The target is a fungal NAD(P)-binding domain-containing protein.

Target sequence: MRVLVIGGSGRIGQRVVKQLLGRGIEVRAIVRVTSSLPDTVSSDPKLAVVQASLLDMTVDDLATHVQDCDAVVCTLGHNMDYKNIPLLGIWASPRDLVTRATKMICDAIIKVKPVTPIRFVLLNTVGVMNPDGTDRHIRGKLENGLVTFMKTTVPPYADSVRSAEYISQQVGTNQTQWLEWSVVRPDGFIDGEVSEYTIEDSIRHPFYEAEKVTMSNIAHFMCELIESPAIWEKWKFKMPIIFDTNQPLKK

Starting nanobody, numbered sequentially along the chain: QVQLQESGGGLVQAGGSLRLSCAASGSNFIVLIFGWYRQAPGKEREFVAGIALTGRTLYADSVKGRFTISRDNDTVYLQMNSLKPEDTAVYYCAALVGDVDYGDSISSYWGQGTQVTVSS

Modelled complex:
């Protein structure tokens, strides 16, 4: 089994790479700077590093890296540079970074036309509501107003919304011969080890009552989606929510 | 990990003013949106005001024109003027926080609350 990881230099991406290698899985990581990977990970013979910016690649270039993989994991996120630029919502990366990466990954898989469908696991955020409105019963007008406020004031949130809408609505289940997908939505990230976590198909409470999850648990579930046929069958073409078990609800 | 600490609550007569403060502390974070919420005895917690990193603000109708939210880096303020007995509540600072290295990681944090009592 070989997995392509995009965003592997980030904190969640590094954990995904480390856990995949620990499971005996071959990893190809596309990173902008090879030194961004820990030395303990970069020395593993199952890891292949491709130094490139995804946004400088063509779909054809990306397809050459996808064609021999069984899965693709995207943990790509926005960089913030507020220390060097005024606090006016200026971000170091393009406003559509994750959406563009998602489109490129899907297009590359579809171009490859793999014999067995490639599993695409996308990291998103709990703030993104179900695009089909299945969680509407726990959302009200005030929360819809807060979502609109966030979309206009937090560009990474808007990008996360658009990427989830693209994969769920435009890709959907129309390419199942080549591409199967799942979108993982963690709430608040915390440091910690792999522990007990819960997976749900929709948010349990308004997003302002956010729950916490360790970054290691997020990575663990993303690895389980790739390695376990049963877990994949349950969550393919869905947007699972992840949080640590026994987290008290806050108001 | 981010922690929020409110201050500035207390007892004030109707028509008076108070200024609440809330400082965020921790490592590797940026506060994308600060908010103030309040909870009166026997009622559900309600939204009061919010301010985004961009400087845009949002107010509940019940406080428009009387309350002003502002921020300075990792500190948020709520200037409360023309206070009424119905403004009596525990006021909570809330923050939607992004990770400096991964801005798509958005999580919410709450302070412990500060009591505001408005006597008639």
């Amino acid at each position: 089994m070989r997995v392509l990881v995009i965003g592997g230099s980030g904190r969640i991406g590094q954990r995904v790479v480390k856990q995949l290698l620990g499971r005996g899985i071959e990893v190809r990581a596309i990173v902008r700077v090879t030194s961004s990977l820990p030395d303990t990970v970069s020395s593993d013979p199952k890891l292949a590093v491709v130094q490139a910016s995804l946004l400088d690649m063509t779909v054809d270039d990306l397809a050459t890296h996808v064609q021999d993989c069984d899965a693709v994991v995207c943990t790509l996120g926005h960089n913030m540079d507020y220390k060097n630029i005024p606090l006016l919502g200026i971000w170091a990366s393009p406003r559509d970074l994750v959406t563009r990466a998602t489109k490129m990954i899907c297009d590359a898989i579809i171009k490859v036309k793999p014999v067995t469908p490639i599993r695409f696991v996308l990291l998103n955020t709990v703030g993104v509501m179900n695009p089909d409105g299945t969680d509407r019963h726990i959302r009200g007008k005030l929360e819809n107003g807060l979502v609109t406020f966030m979309k206009t004031t937090v560009p990474p949130y808007a990008d996360s919304v658009r990427s989830a809408e693209y994969i769920s609505q435009q890709v959907g289940t129309n390419q199942t011969q080549w591409l199967e997908w799942s979108v993982v939505r963690p709430d608040g990230f915390i440091d910690g080890e792999v522990s007990e976590y819960t997976i749900e198909d929709s948010i349990r409470h308004p997003f302002y009552e956010a729950e916490k999850v360790t970054m290691s648990n997020i990575a663990h579930f993303m690895c389980e989606l790739i390695e376990s046929p049963a877990i994949w069958e349950k969550w393919k073409f869905k947007m699972p929510i992840i949080f640590d078990t026994n987290q008290p609800l806050k108001k | 990990q981010v922690q929020l600490q409110e201050s500035g609550g207390g007892l004030v007569q109707a028509g008076g003013s108070l200024r609440l403060s809330c400082a965020a502390s921790g490592s590797n974070f940026i506060v994308l949106i600060f908010g103030w919420y309040r909870q009166a005895p026997g009622k559900e917690r309600e939204f009061v005001a919010g301010i985004a990193l961009t400087g845009r603000t949002l107010y509940a109708d019940s406080v428009k024109g009387r309350f002003t939210i502002s921020r300075d880096n990792d500190t948020v303020y709520l200037q409360m003027n023309s206070l009424k007995p119905e403004d009596t509540a525990v006021y909570y600072c809330a923050a939607l926080v992004g990770d400096v290295d991964y801005g798509d990681s958005i999580s919410s944090y709450w302070g412990q609350g500060t009591q505001v009592t408005v006597s008639s």

All structures and effects on binding here come from a prediction model and are presumably reasonable guesses, not measurements.

The first variant changes serine 108 to glycine and tyrosine 109 to serine in CDR3. Ser108 grazes the target's Phe207 and Ala210, while Tyr109 rests on its Lys212. Computed binding goes up, and this becomes the incumbent. Both new residues touch only lightly, but the pose shifts, bringing binder Ile33, Leu53 and Ala94 against target Leu146, Ile90 and Tyr208, respectively. Shedding bulk may let the nanobody settle differently.

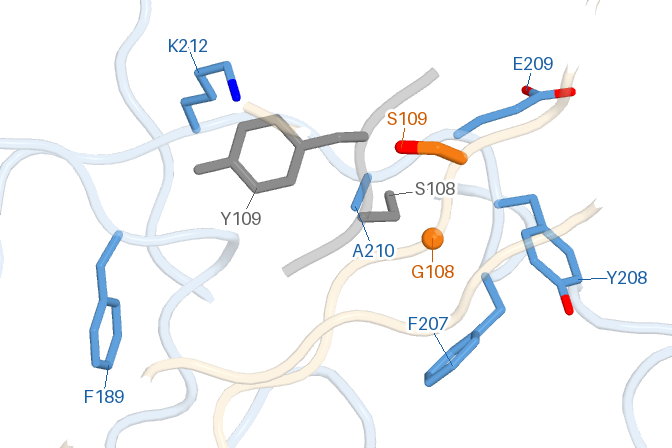
Serine 108 to glycine and tyrosine 109 to serine near target Phe207, Tyr208 and Lys212, with old side chains gray, new ones orange and target residues blue. These views use one predicted model apiece and draw its polar contacts as dashes; the discussion ignores those that don't recur across predictions.

Next come alanine 52 to asparagine in CDR2 and aspartate 101 to glutamate in CDR3. Ala52 sits against the target's Phe149 and Thr153, and Asp101 forms a salt bridge with its Arg11. Computed binding falls sharply, and the model finds no reliable placement. Glutamate keeps the charge, so suspicion falls on the polar amide beside a greasy patch.

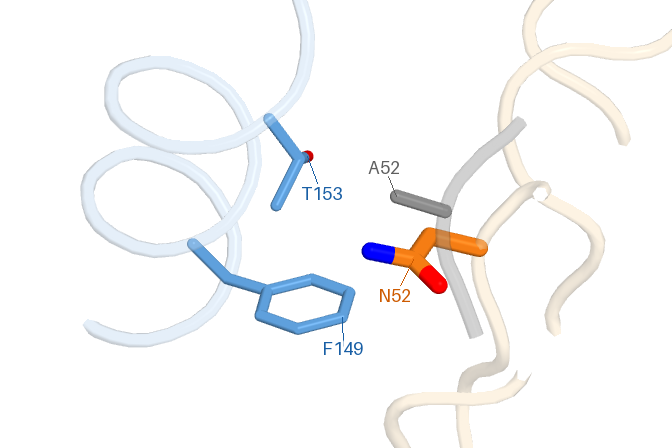
Alanine 52 to asparagine, with target Phe149 and Thr153.

Another variant pairs tyrosine 102 to tryptophan with serine 107 to valine. Tyr102 hydrogen-bonds to the target backbone at Arg11 and Ile12 and nestles among Ile12, Gly77, Leu123 and Phe189; Ser107 only brushes target Gly188 and Ala210. Computed binding goes down, leaving the pose uncertain. Tryptophan lacks the hydroxyl and may be too wide, although valine could contribute.

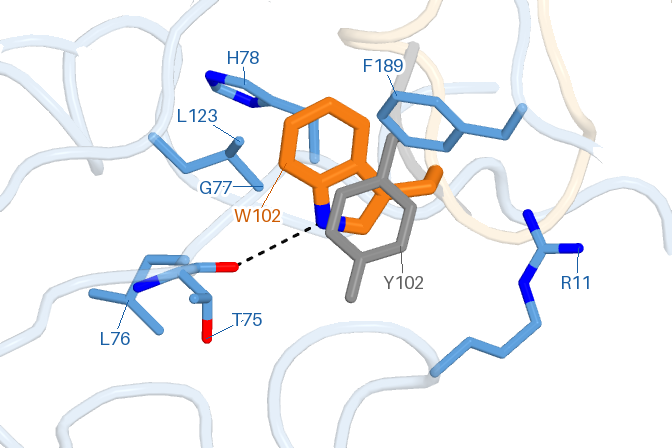
Tyrosine 102 to tryptophan, with target Arg11, Gly77, Leu123 and Phe189.

Alanine 94 to phenylalanine comes with glycine 103 to asparagine. Ala94 touches the target's Tyr208, and Gly103 makes a backbone hydrogen bond with its His78. The result is a drop in computed binding. In a shifted pose, Phe94 reaches target Leu146 and Asn103 hydrogen-bonds to target Asn79, but the backbone bond disappears and binder Leu96 loses Leu146 and Phe207. The new contacts seem not to repay those displaced.

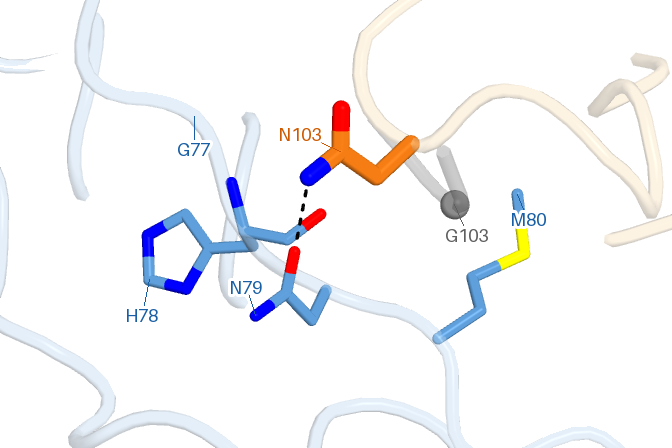
Glycine 103 to asparagine near target His78 and Asn79, with the old binder laid onto the new pose.

Aspartate 101 to arginine alters the partner of target Arg11, while serine 109 to tyrosine restores the original residue where serine skims target Tyr208. Computed binding goes down steeply, with no dependable pose. Two arginines would probably repel, and the tyrosine may undo the earlier gain.

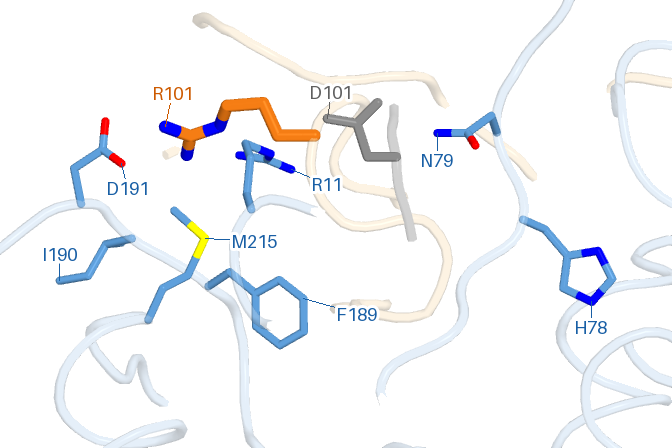
Aspartate 101 to arginine near target Arg11 and Asp191, with the variant laid onto the earlier pose.

The next swaps are valine 100 to leucine and aspartate 104 to tyrosine. Val100 bonds backbone to backbone with target Met80. Asp104 lies against target Pro156 and hydrogen-bonds to Ser160 and, through its backbone, Thr125. Computed binding declines. Leu100 keeps its bond and adds target Tyr82, while Tyr104 spreads across Leu76, Gly77, Val98 and Asn124 but loses the Ser160 bond. Binder Ile33 and Ala52 give up contacts on the target helix around Met150, so the added bulk may pry that side loose.

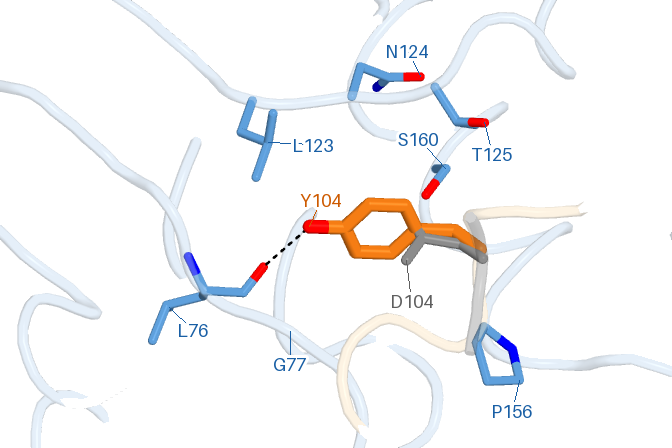
Aspartate 104 to tyrosine, with target Leu76, Thr125, Pro156 and Ser160.

Aspartate 99 to valine is tried with tyrosine 102 to phenylalanine. Asp99 makes another salt bridge to target Arg11 and touches Phe189, while Tyr102 bonds to the backbone at Arg11 and Ile12. Down goes computed binding. The pose moves, Val99 merely grazes target Arg11 and Met80, and Phe102 leaves its pocket. Removing both the charge and the hydroxyl probably unmoors the loop.

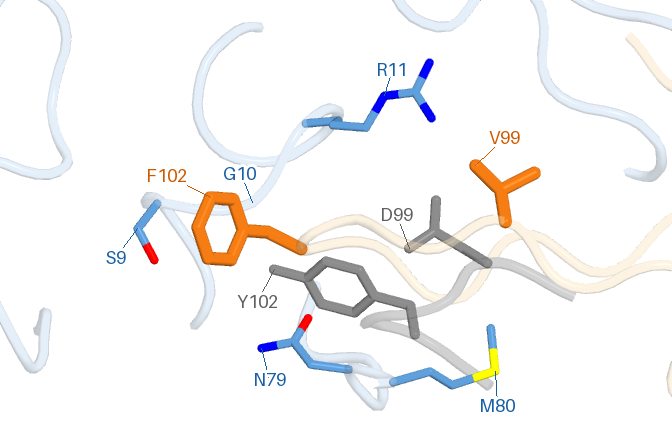
Aspartate 99 to valine and tyrosine 102 to phenylalanine near target Ser9, Arg11 and Met80, with the old binder laid onto the new pose.

Aspartate 101 to arginine returns, now with glycine 103 to aspartate, at the residues that hold target Arg11 and the His78 backbone. Computed binding drops a long way, and no placement is convincing. Charge reversal is common to both arginine variants, though a carboxylate at 103 may also fit poorly.

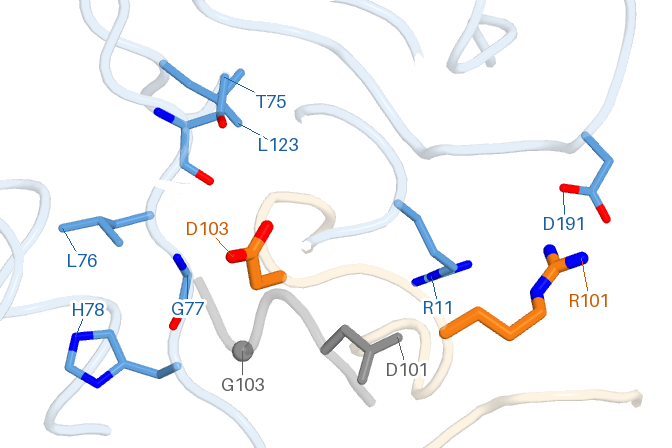
Aspartate 101 to arginine and glycine 103 to aspartate near target Arg11 and His78, with the variant laid onto the earlier pose.

Leucine 32 to phenylalanine in CDR1 accompanies arginine 56 to methionine in CDR2. Leu32 touches the target's Trp91 and Val154; Arg56 lies along its Phe149 and Thr153 and hydrogen-bonds to Thr152. Computed binding is essentially unchanged, so the incumbent stays. Phe32 adds target Met80, and Met56 keeps the packing without the hydrogen bond. Gains and losses may simply cancel.

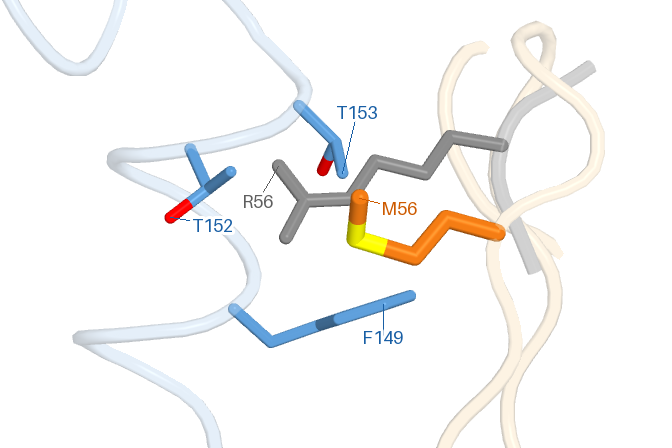
Arginine 56 to methionine, with target Phe149, Thr152 and Thr153.

Then come leucine 96 to tyrosine and aspartate 101 to serine. Leu96 sits in a hydrophobic cluster of target Leu146, Met150, Phe207 and Tyr208, and Asp101 pairs with Arg11. This sends computed binding down. Tyr96 retains only Met150 and Phe207, Ser101 has no salt bridge, and binder Val100 and Tyr102 lose hydrogen bonds to the target backbone. Poorer shape fit and lost charge are both plausible causes.

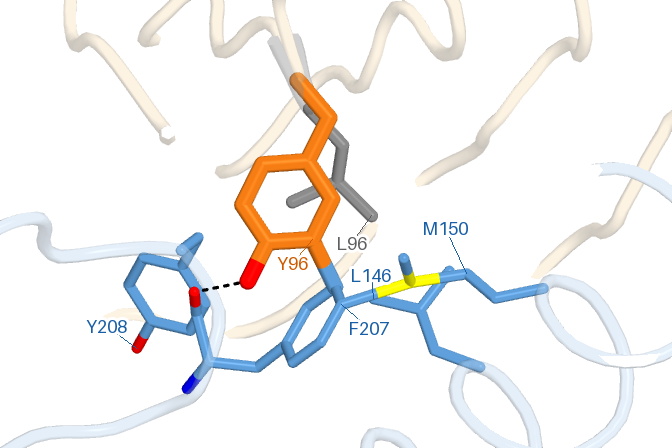
Leucine 96 to tyrosine, with target Leu146, Met150, Phe207 and Tyr208.

Alanine 52 to phenylalanine, facing target Phe149 and Thr153, joins leucine 96 to serine in that same cluster. Computed binding goes down heavily, without a trustworthy pose. Serine would probably leave a hydrophobic cavity, and position 52 may have no room for a ring.

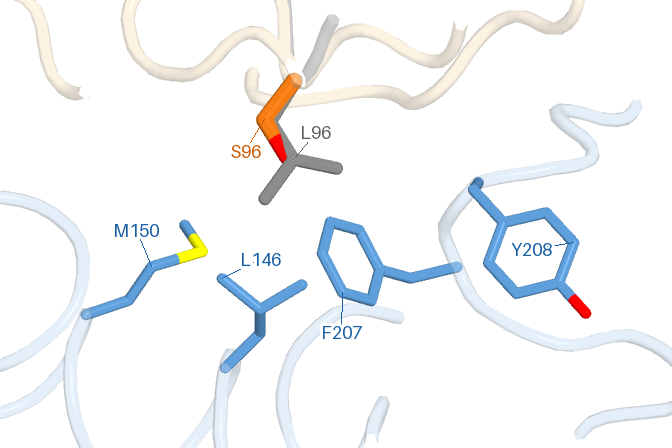
Leucine 96 to serine, with target Leu146, Met150, Phe207 and Tyr208.

Aspartate 101 to glutamine is combined with isoleucine 106 to asparagine. Asp101 holds target Arg11, and Ile106 leans on target Met150, Tyr157 and Phe207. Computed binding slips below the incumbent's. The pose shifts, Gln101 finds no lasting partner, and Asn106 packs only against target Phe189. Neutral amides seem to replace neither the charge nor the hydrocarbon.

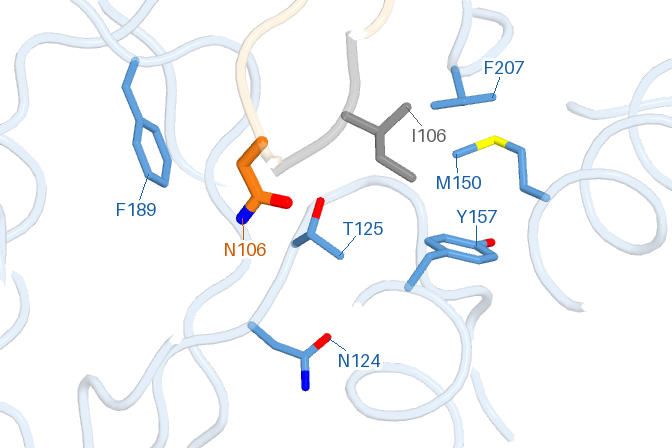
Isoleucine 106 to asparagine, with target Met150, Tyr157, Phe189 and Phe207.

Glycine 50 to methionine, at a CDR2 position with no stable target contact, comes with aspartate 101 to glutamate opposite target Arg11. Computed binding rises, and both swaps enter the incumbent. Met50 covers the target's Leu146 and Phe149, probably filling empty space. Glu101 keeps the salt bridge and adds hydrogen bonds to the target backbone at Arg11 and His78, while framework Tyr37 engages target Tyr208. Either swap may drive the gain, but glutamate's acceptability here points to Asn52 as the earlier problem.

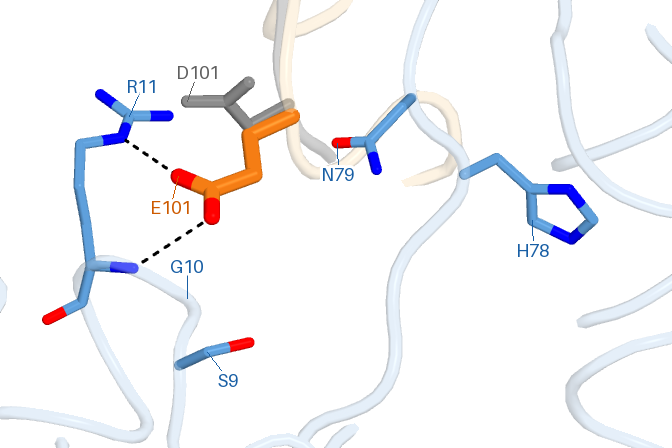
Aspartate 101 to glutamate, with target Gly10, Arg11 and His78.

On this background, tyrosine 102 to leucine is paired with glycine 108 to aspartate. Tyr102 fills its pocket by target Ile12, Leu123 and Phe189, and Gly108 now shares a backbone hydrogen bond with target Phe207. Computed binding plunges, and the model cannot place the nanobody with confidence. Leucine offers neither ring nor hydroxyl, and aspartate may crowd a close backbone approach.

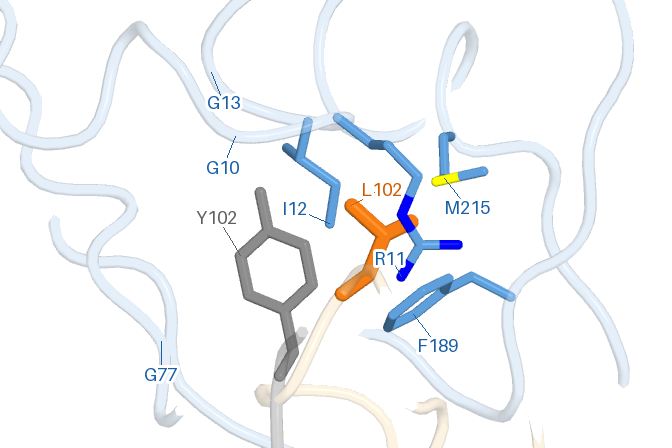
Tyrosine 102 to leucine near target Arg11, Ile12 and Phe189, with the variant laid onto the earlier pose.

Glycine 103 to valine comes with aspartate 104 to glutamine. Gly103 bonds to the target's His78 backbone, while Asp104 engages its Thr125, Pro156 and Ser160. Computed binding goes up substantially, and both swaps are kept. Val103 preserves the backbone bond and packs against target His78, Asn79, Trp91 and Pro156. Gln104 keeps Thr125 and Pro156 and trades Ser160 for a hydrogen bond to the His78 backbone. Together they probably fill the site without breaking its backbone pairing, though their shares cannot be separated.

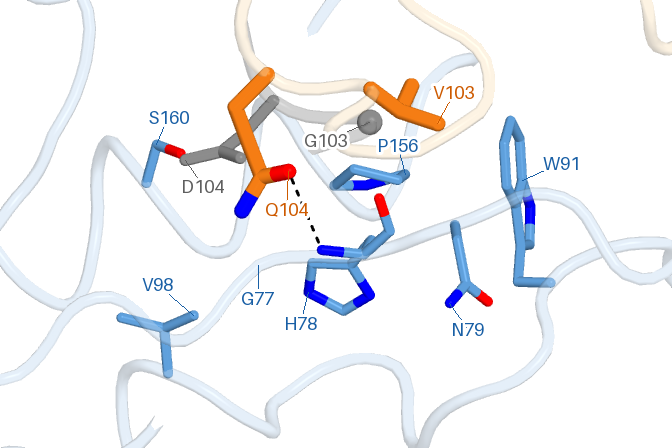
Glycine 103 to valine and aspartate 104 to glutamine, with target His78, Asn79, Trp91 and Pro156.

This is the best design overall, carrying Met50, Glu101, Val103, Gln104, Gly108 and Ser109. Its computed binding is far above the start's, and its interface is confidently predicted.

Final sequence: QVQLQESGGGLVQAGGSLRLSCAASGSNFIVLIFGWYRQAPGKEREFVAMIALTGRTLYADSVKGRFTISRDNDTVYLQMNSLKPEDTAVYYCAALVGDVEYVQSISGSWGQGTQVTVSS

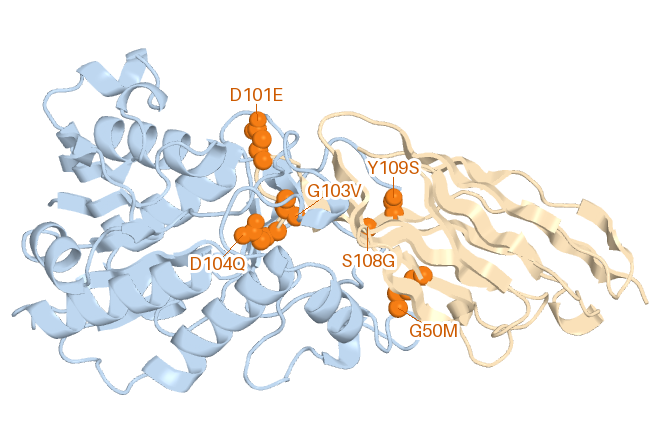
The final complex, with the target pale blue, the binder pale orange and the side chains that differ from the start as orange spheres.

For this target, the predictions favor a CDR3 that hydrogen-bonds along the backbone at target His78, Met80 and Phe207 and presents acids at binder positions 99 and 101 to Arg11. They favor tyrosine at 102, whose ring stays against target Leu123 and Phe189 while its hydrogen bond ends up on the Asn124 backbone. A compact hydrophobe at 103 works alongside a neutral polar chain at 104, as do small residues at 108 and 109.

The target's hydrophobic surface of Leu146, Phe149, Met150, Phe207 and Tyr208 is best served in these predictions by binder Ile33, Met50, Leu96 and Ile106, with alanine kept at 52. Since every swap came in a pair, the warnings are inferences: avoid positive or neutral residues at 101, replacements for Tyr102, polar residues at 96 or 106, and large rings at 52, 94 or 104 that may displace existing contacts.